The target was an Spx/MgsR family RNA polymerase-binding regulatory protein from Alphaproteobacteria.

Target sequence: MLKMFGLKKCSTCQKAMGYLDEKRKAYHFSDVKEDELSKDQVAKWSKALGGWEKMINRAGYTWRGLPKAETENLTEAKAVTLALKNPSLIRRPLIEHKDGSVTVGFSEKVRGFIG

Starting nanobody, numbered sequentially along the chain: QVQLVESGGGLVQAGGSLRLSCVVSGSLSGVLSMGWYRQAPGKQRELVAAIYINGYKYYVDSVKGRFTISKDNAKKTVYLQMNSLKPEDTADYFCNLLLFRKGLERVWGQGTQVTVSS

Folding the sequences together gives this model.
Amino acid sequence: MLKMFGLKKCSTCQKAMGYLDEKRKAYHFSDVKEDELSKDQVAKWSKALGGWEKMINRAGYTWRGLPKAETENLTEAKAVTLALKNPSLIRRPLIEHKDGSVTVGFSEKVRGFIG
Amino acid sequence: QVQLVESGGGLVQAGGSLRLSCVVSGSLSGVLSMGWYRQAPGKQRELVAAIYINGYKYYVDSVKGRFTISKDNAKKTVYLQMNSLKPEDTADYFCNLLLFRKGLERVWGQGTQVTVSS
């Protein structure tokens, strides 16, 4: 079953729900600010995506509001800890596909992968 | 506990219009979307339109430009304005809430029949 992670009020997440509902795809949804995320889960996402840079949104308000000391010289471990502390940094929607692969956003490539 | 009651279905000639209403009883806390599905005899229930918590509206291609979904939060009511109706729109129409509380769940109404004659 497809698992979607994001925020309830995220417009891209809502667009993804509409697409999945139209296609009759079963899915779970978790709000990353309301539901607990584990360190292991976030680390697995980062690895599956090919590194923390592909998981973390550095263009948004949350990133820009962080102290330079917290955002400079990130390792995978530091980035996972930062994402746990600031879940809105995780690109949305984050989707765990049935085959274990992970995607972020809801581009045409992601829609094509879903079918 | 949340309950949904649909109304506004009926018999209409092709090209005509109907407006469906769905009244929600109970709390809207946790609602992600309000929407309309339809089911024709021998077919699977399919999405028609949904309105999401921040106002985003989703329509299936077959109804775009003909159907309009809207809501009235004060009356806890979701509407489906159906214009330029075709015989292919004939179905039972079901109101649906998508809720996120302790997981994702859906609440369904009992349905209202729309029959479009040629």

All structures and binding outcomes here were predicted from modeled complexes, not measured.

Adding Y52W/I53D/Y56F to the binder's CDR2 was predicted to make binding much tighter, and this variant became the parent. The binder's Y52 had rested against target Q14 and M17 and hydrogen-bonded to the backbone of G18. W52 lost that bond but lay across the same helical patch. D53 stayed against target K9, as the isoleucine had, and added a salt bridge, while F56 lost the tyrosine's steady contact with target Q14 and K15. Elsewhere, binder L104 reached target M17, and binder N54 and Y58 lost their hydrogen bonds to target K9 and E22, respectively. The broader ring or the new charge pair may have helped, but the substitutions came together and none could be credited alone.

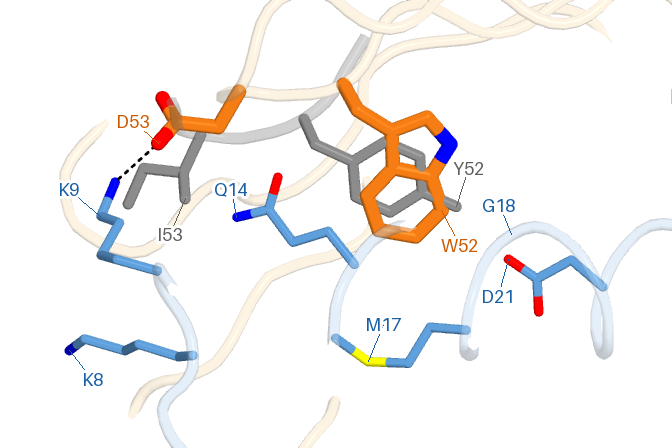
Close-up of Y52W and I53D near target K9, Q14, M17 and G18, with old side chains in gray, new ones in orange and target residues in blue. Throughout, dashed lines are the polar contacts of just the one model drawn; the text follows the consensus of the predictions, so the two can differ.

In this parent, the CDR3 substitution R106F sharply reduced predicted binding. The arginine had formed a salt bridge with D21 on the target's helix, which an uncharged ring could not replace. The variant had no reliable modeled placement on the target, suggesting that the charge pair helped hold the complex together.

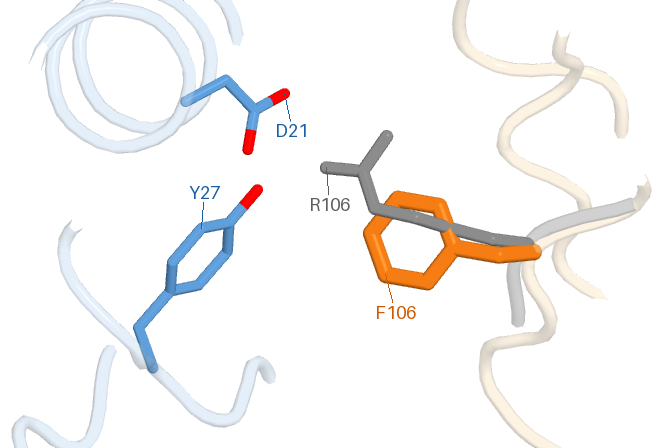
Close-up of R106F laid onto the parent's pose, with target D21 and Y27.

The binder bearing D53Y/N54Y/F100E fell far below the parent in predicted binding and could not be positioned with confidence. In CDR2, D53 had paired with target K9, and N54 had only grazed S11 and Q14. In CDR3, F100 had lain against target K8, F29, S30 and D31. The variant removed a salt bridge, added bulk and put a charge in place of a ring, so the cause could not be singled out.

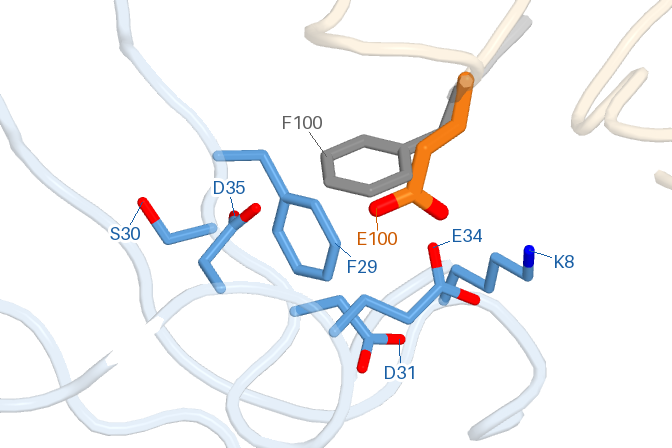
Close-up of F100E laid onto the parent's pose, with target K8, F29, D31, E34 and D35.

R106L made the modeled binder stick to the target far less tightly, again leaving no dependable pose. Leucine, like phenylalanine, offered target D21 only a hydrophobic surface. A smaller, nonaromatic side chain was thus no remedy, which pointed toward the missing positive charge as the problem.

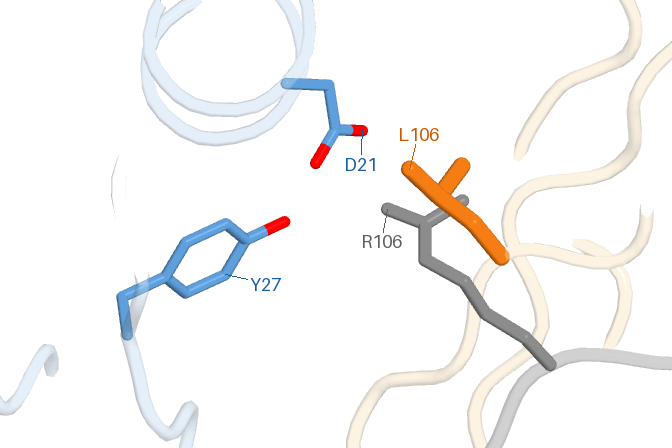
Close-up of R106L with target D21 and Y27.

Introducing F100E alone was expected to make binding much weaker, and no convincing complex emerged. The binder's phenylalanine had covered F29 on the target's strand. Glutamate gave up that nonpolar contact and would have brought a negative charge near target D31, E34 and D35, where repulsion was plausible. This substitution was enough to account for the loss with D53Y/N54Y/F100E, leaving the effects of the two tyrosines unknown.

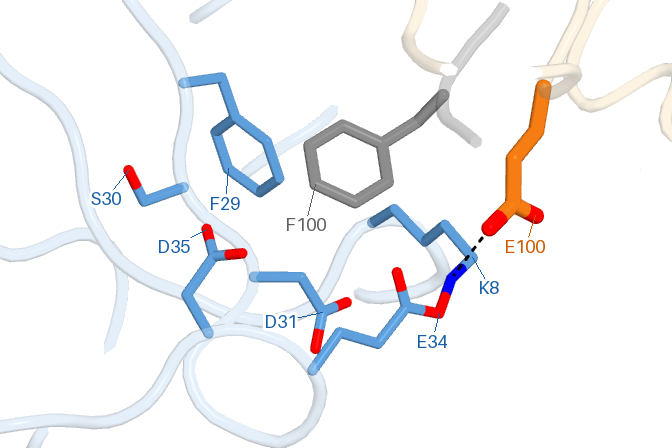
Close-up of F100E with target K8, F29, D31, E34 and D35.

In CDR2, K57A boosted predicted binding and was carried into the new parent. Neither lysine nor alanine touched the target steadily, but the neighbors changed. Binder F56 settled against target Q14, and Y58 regained its contact with target Y19 and its hydrogen bond to E22. Meanwhile, binder W52 lost contact with target M17 and G18, and D53 lost its salt bridge to K9. The benefit was probably indirect, perhaps a reseating of the loop, and it showed that the K9 salt bridge was dispensable in the model.

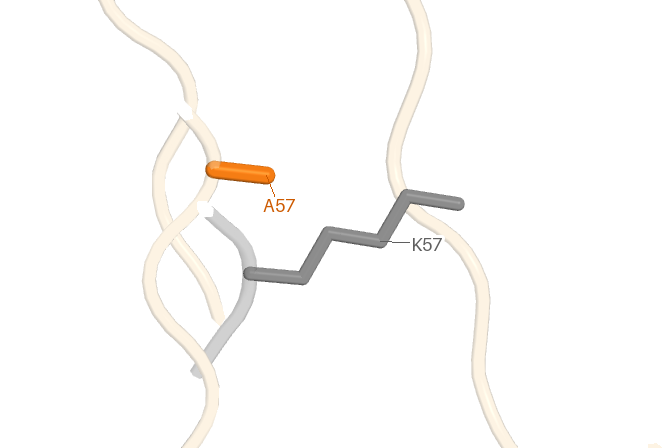
Close-up of K57A, with no target residue near enough to be drawn.

The variant carrying R106S greatly underperformed the parent in the predictions, and its position on the target was unresolved. Serine is polar, but it is short and neutral and could not reproduce the arginine's salt bridge to target D21. Simply avoiding a hydrophobic side chain here was apparently not enough.

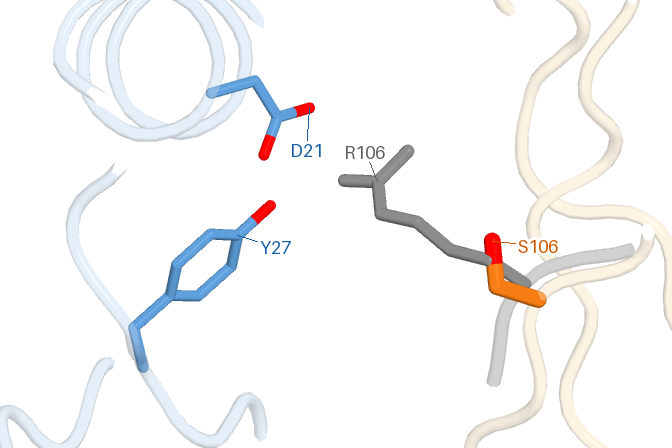
Close-up of R106S laid onto the parent's pose, with target D21 and Y27.

With F56Y, which restored the starting tyrosine, the binder was predicted to hold the target far less tightly. F56 had leaned on target Q14 and K15, whereas Y56 kept only K15. Binder Y58 also lost contact with target G18 and Y19, and framework V60 with E22, although W52 recovered target M17 and D53 its salt bridge to K9. The loss coincided with poorer contact along the helix, but these shifts did not explain why an added hydroxyl should cost so much.

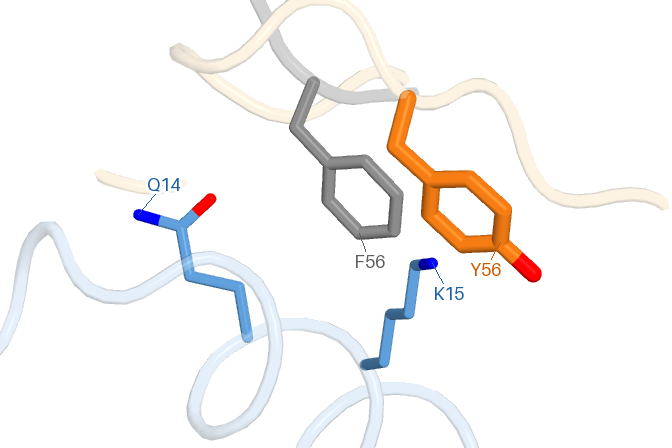
Close-up of F56Y with target Q14 and K15.

Putting N54D into CDR2 was predicted to weaken binding greatly. The asparagine had hydrogen-bonded to target Q14. In the variant, the binder adopted a different pose, with D54 only brushing target R111. Aspartate has nearly the same shape as asparagine, but it carries a charge and its side chain cannot donate a hydrogen bond. Either difference might have disfavored the original placement.

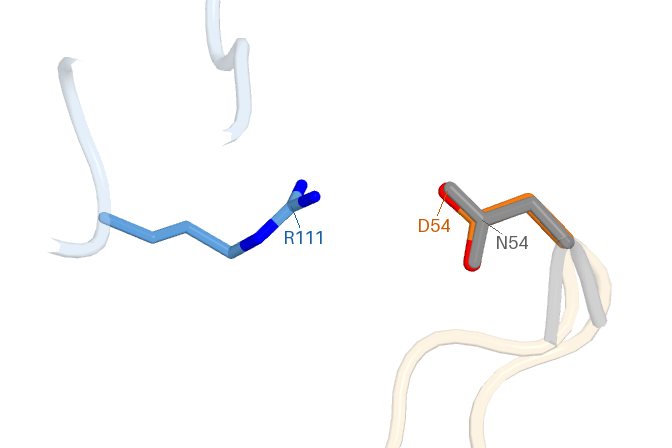
Close-up of N54D with target R111, the parent laid onto the variant's pose.

In CDR3, L98F/F100Y/L104T did not appreciably alter predicted binding, and the parent was kept. F98 rested on target Y27, which the leucine had only skimmed. Y100 kept the contacts with target F29 and D31, spread to K8, S30 and E34, and hydrogen-bonded to D35 and the backbone of D31. T104, however, largely gave up the leucine's hold on target Y27 and F29. Gains and losses may have canceled, or the added contacts may have been worth little.

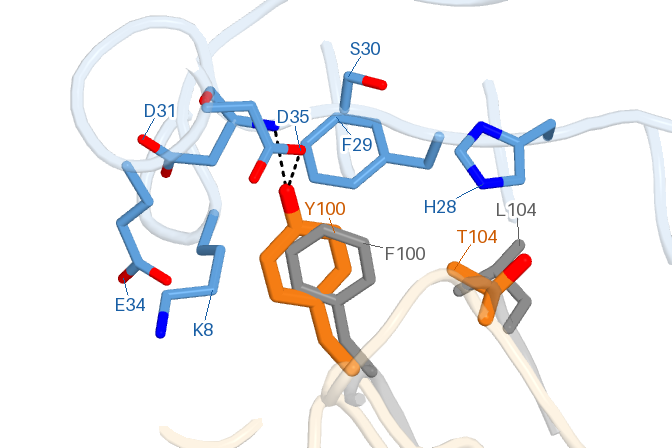
Close-up of F100Y and L104T with target K8, F29, D31, E34 and D35.

The binder bearing the reversion W52Y performed like the parent in the predictions and was not carried forward. W52 had lain against target Q14, while Y52 also reached M17 and hydrogen-bonded to the backbone of G18. Either aromatic residue seemed to suit this patch, which cast doubt on tryptophan as the sole source of the gain from Y52W/I53D/Y56F.

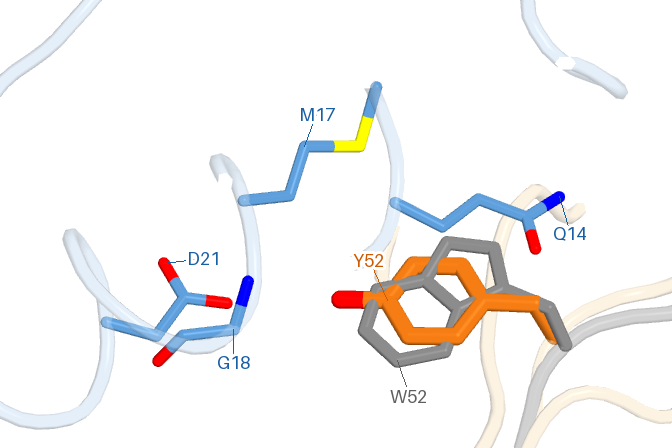
Close-up of W52Y with target Q14, M17, G18 and D21.

F100L made the binder stick more tightly in the model, and this variant became the parent. The phenylalanine had touched target F29 and D31, whereas the leucine kept only F29. Fewer contacts did not in themselves explain an improvement. One reading was that a compact hydrophobic side chain served F29 well enough without pressing against the acidic D31, which would also fit the poor result with glutamate.

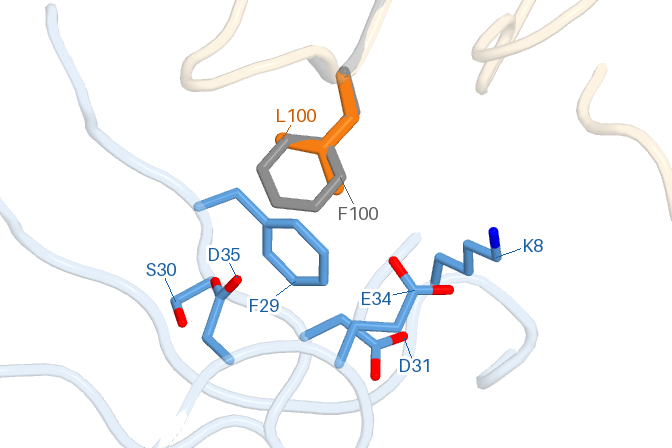
Close-up of F100L with target K8, F29, S30 and D31.

Adding L104M to this parent was expected to make binding no different, and leucine was retained. Methionine preserved the binder's contacts with target Y27 and F29 and extended to H28 between them. This aromatic stretch of strand appeared to accept either flexible hydrophobic side chain, with no evident reward for the longer reach.

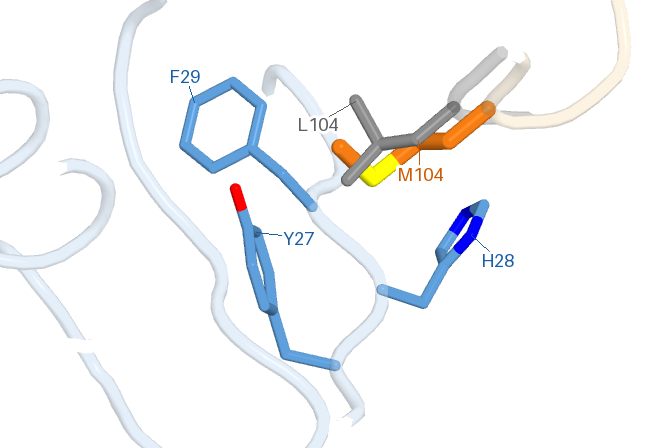
Close-up of L104M with target Y27, H28 and F29.

Together, F56Y/Y58M/L98W severely reduced predicted binding and left the binder without a trustworthy pose. In the parent, F56 had contacted target Q14 and K15, and L98 had only skirted M17, D21 and Y27. Binder Y58 had lain along target G18, Y19 and E22, hydrogen-bonding to E22. Methionine removed both that ring and its hydroxyl, a plausible cause, although the bulky W98 or the change at position 56 could also have contributed.

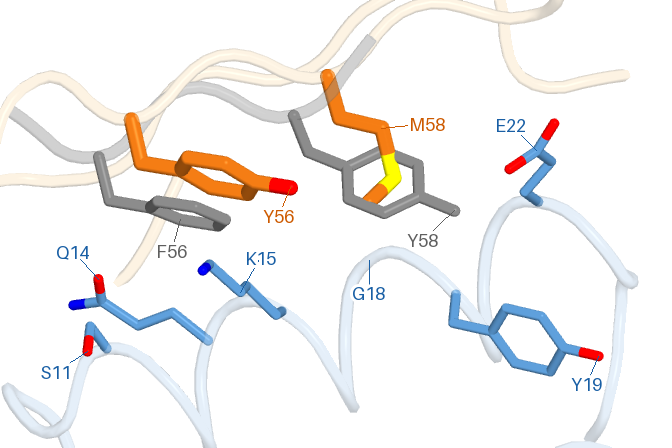
Close-up of Y58M and F56Y with target Q14, K15, G18, Y19 and E22.

The variant with Y58E alone was predicted to bind far more poorly than the parent, with no well-defined placement. Glycine leaves a flat spot on a helix, and the binder's tyrosine had covered the one at target G18 while offering its hydroxyl to E22. Glutamate lacked the ring and would have faced E22 with a like charge. Both the lost surface and the repulsion probably mattered.

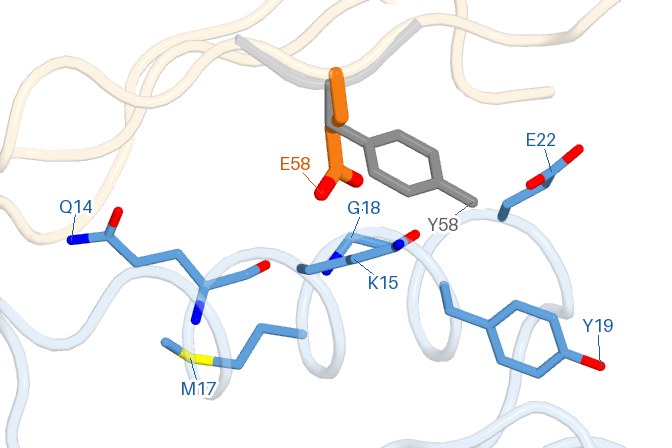
Close-up of Y58E laid onto the parent's pose, with target G18, Y19 and E22.

F56W/L100Q/L104F left the modeled binder gripping the target much less tightly, even though the contacts looked similar. W56 still met target Q14 and K15, and F104 kept Y27 and F29 while adding H28. Q100 exchanged the leucine's nonpolar contact with target F29 for a hydrogen bond to its backbone. That exchange fitted a preference for hydrophobic contact at position 100, but either larger ring might also have been responsible.

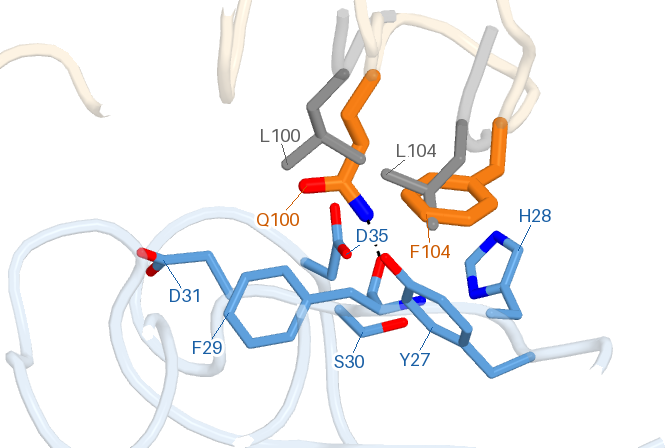
Close-up of L104F and L100Q with target Y27, H28, F29 and D31.

Introducing G103L into CDR3 was predicted to leave binding about the same, and it was not kept. The glycine had only just reached target H28, whereas leucine rested against it. As with L104M, more contact with this histidine brought no clear benefit, suggesting that it lay at the margin of the useful surface.

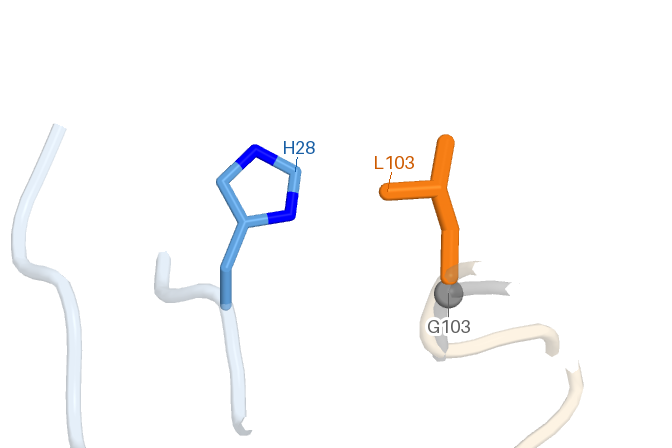
Close-up of G103L with target H28.

In this binder, R106N strongly reduced predicted binding. Asparagine made no lasting contact with the target, and the salt bridge to D21 was gone. The pose shifted, so that binder framework residue Q44 lost its hydrogen bond to target R24, and L47 came away from D21 and E22. A neutral amide had served no better than the other uncharged replacements, and the wider losses suggested that R106 also kept the framework seated.

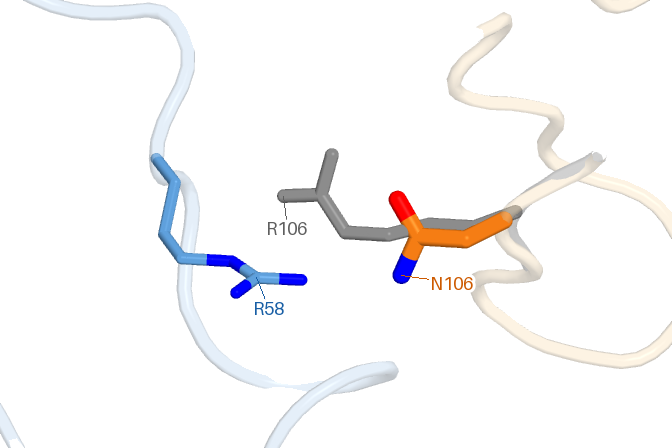
Close-up of R106N with target R58, the parent laid onto the variant's pose.

The binder bearing F56Y, now on the parent containing L100, matched that parent in predicted binding and was not adopted. Tyrosine kept the phenylalanine's contacts with target Q14 and K15. The same substitution had been very costly when position 100 was phenylalanine, and the contacts did not reveal why the backgrounds differed. The hydroxyl therefore could not be considered harmful in itself.

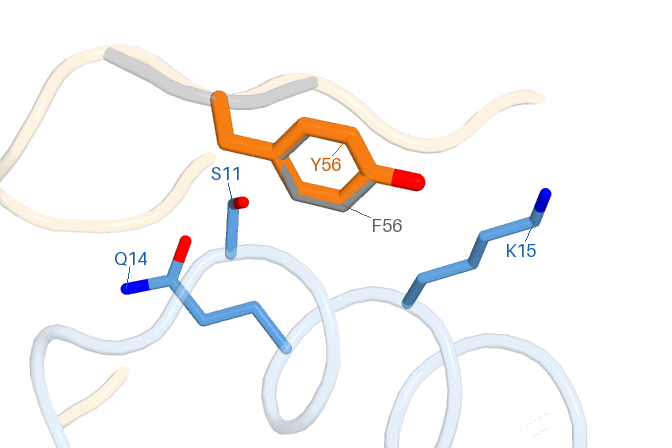
Close-up of F56Y with target S11, Q14 and K15.

The best design overall carried Y52W/I53D/Y56F/K57A/F100L. It had a confidently modeled interface and was predicted to bind far better than the starting nanobody.

Final sequence: QVQLVESGGGLVQAGGSLRLSCVVSGSLSGVLSMGWYRQAPGKQRELVAAIWDNGFAYYVDSVKGRFTISKDNAKKTVYLQMNSLKPEDTADYFCNLLLLRKGLERVWGQGTQVTVSS

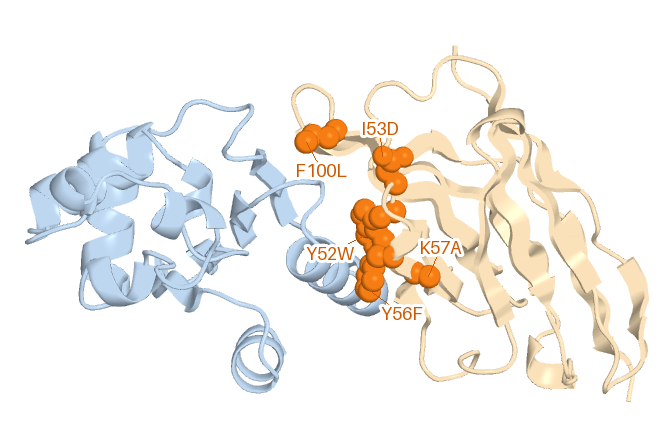
The whole final complex, with the target in pale blue, the binder in pale orange and side chains that differ from the start as orange spheres.

Taken together, the predictions favored a binder that covered the target's helix from Q14 to E22 and the strand at Y27 and F29. The clearest preference was for arginine at binder position 106, paired with target D21. Every uncharged replacement tried was far worse, and no other positive residue was tested. Along the helix, the models favored tyrosine at binder position 58 against target G18, Y19 and E22, and asparagine at 54 for Q14. They accepted tryptophan or tyrosine at 52, while phenylalanine at 56 was more dependable than tyrosine. Alanine was preferred to lysine at 57, apparently indirectly. Binder L32 met target K8, and framework Q44, L47 and V60 met the region from D21 to R24, but none of these was varied.

On the strand, the predictions favored moderately sized hydrophobic side chains: leucine at binder position 100 for target F29, and leucine or methionine at 104 for Y27 and F29. They argued against removing the charge at 106 and against placing an acidic residue at 54, 58 or 100. Extra contact with target H28 brought no evident gain, and the favored design did without a steady salt bridge to K9.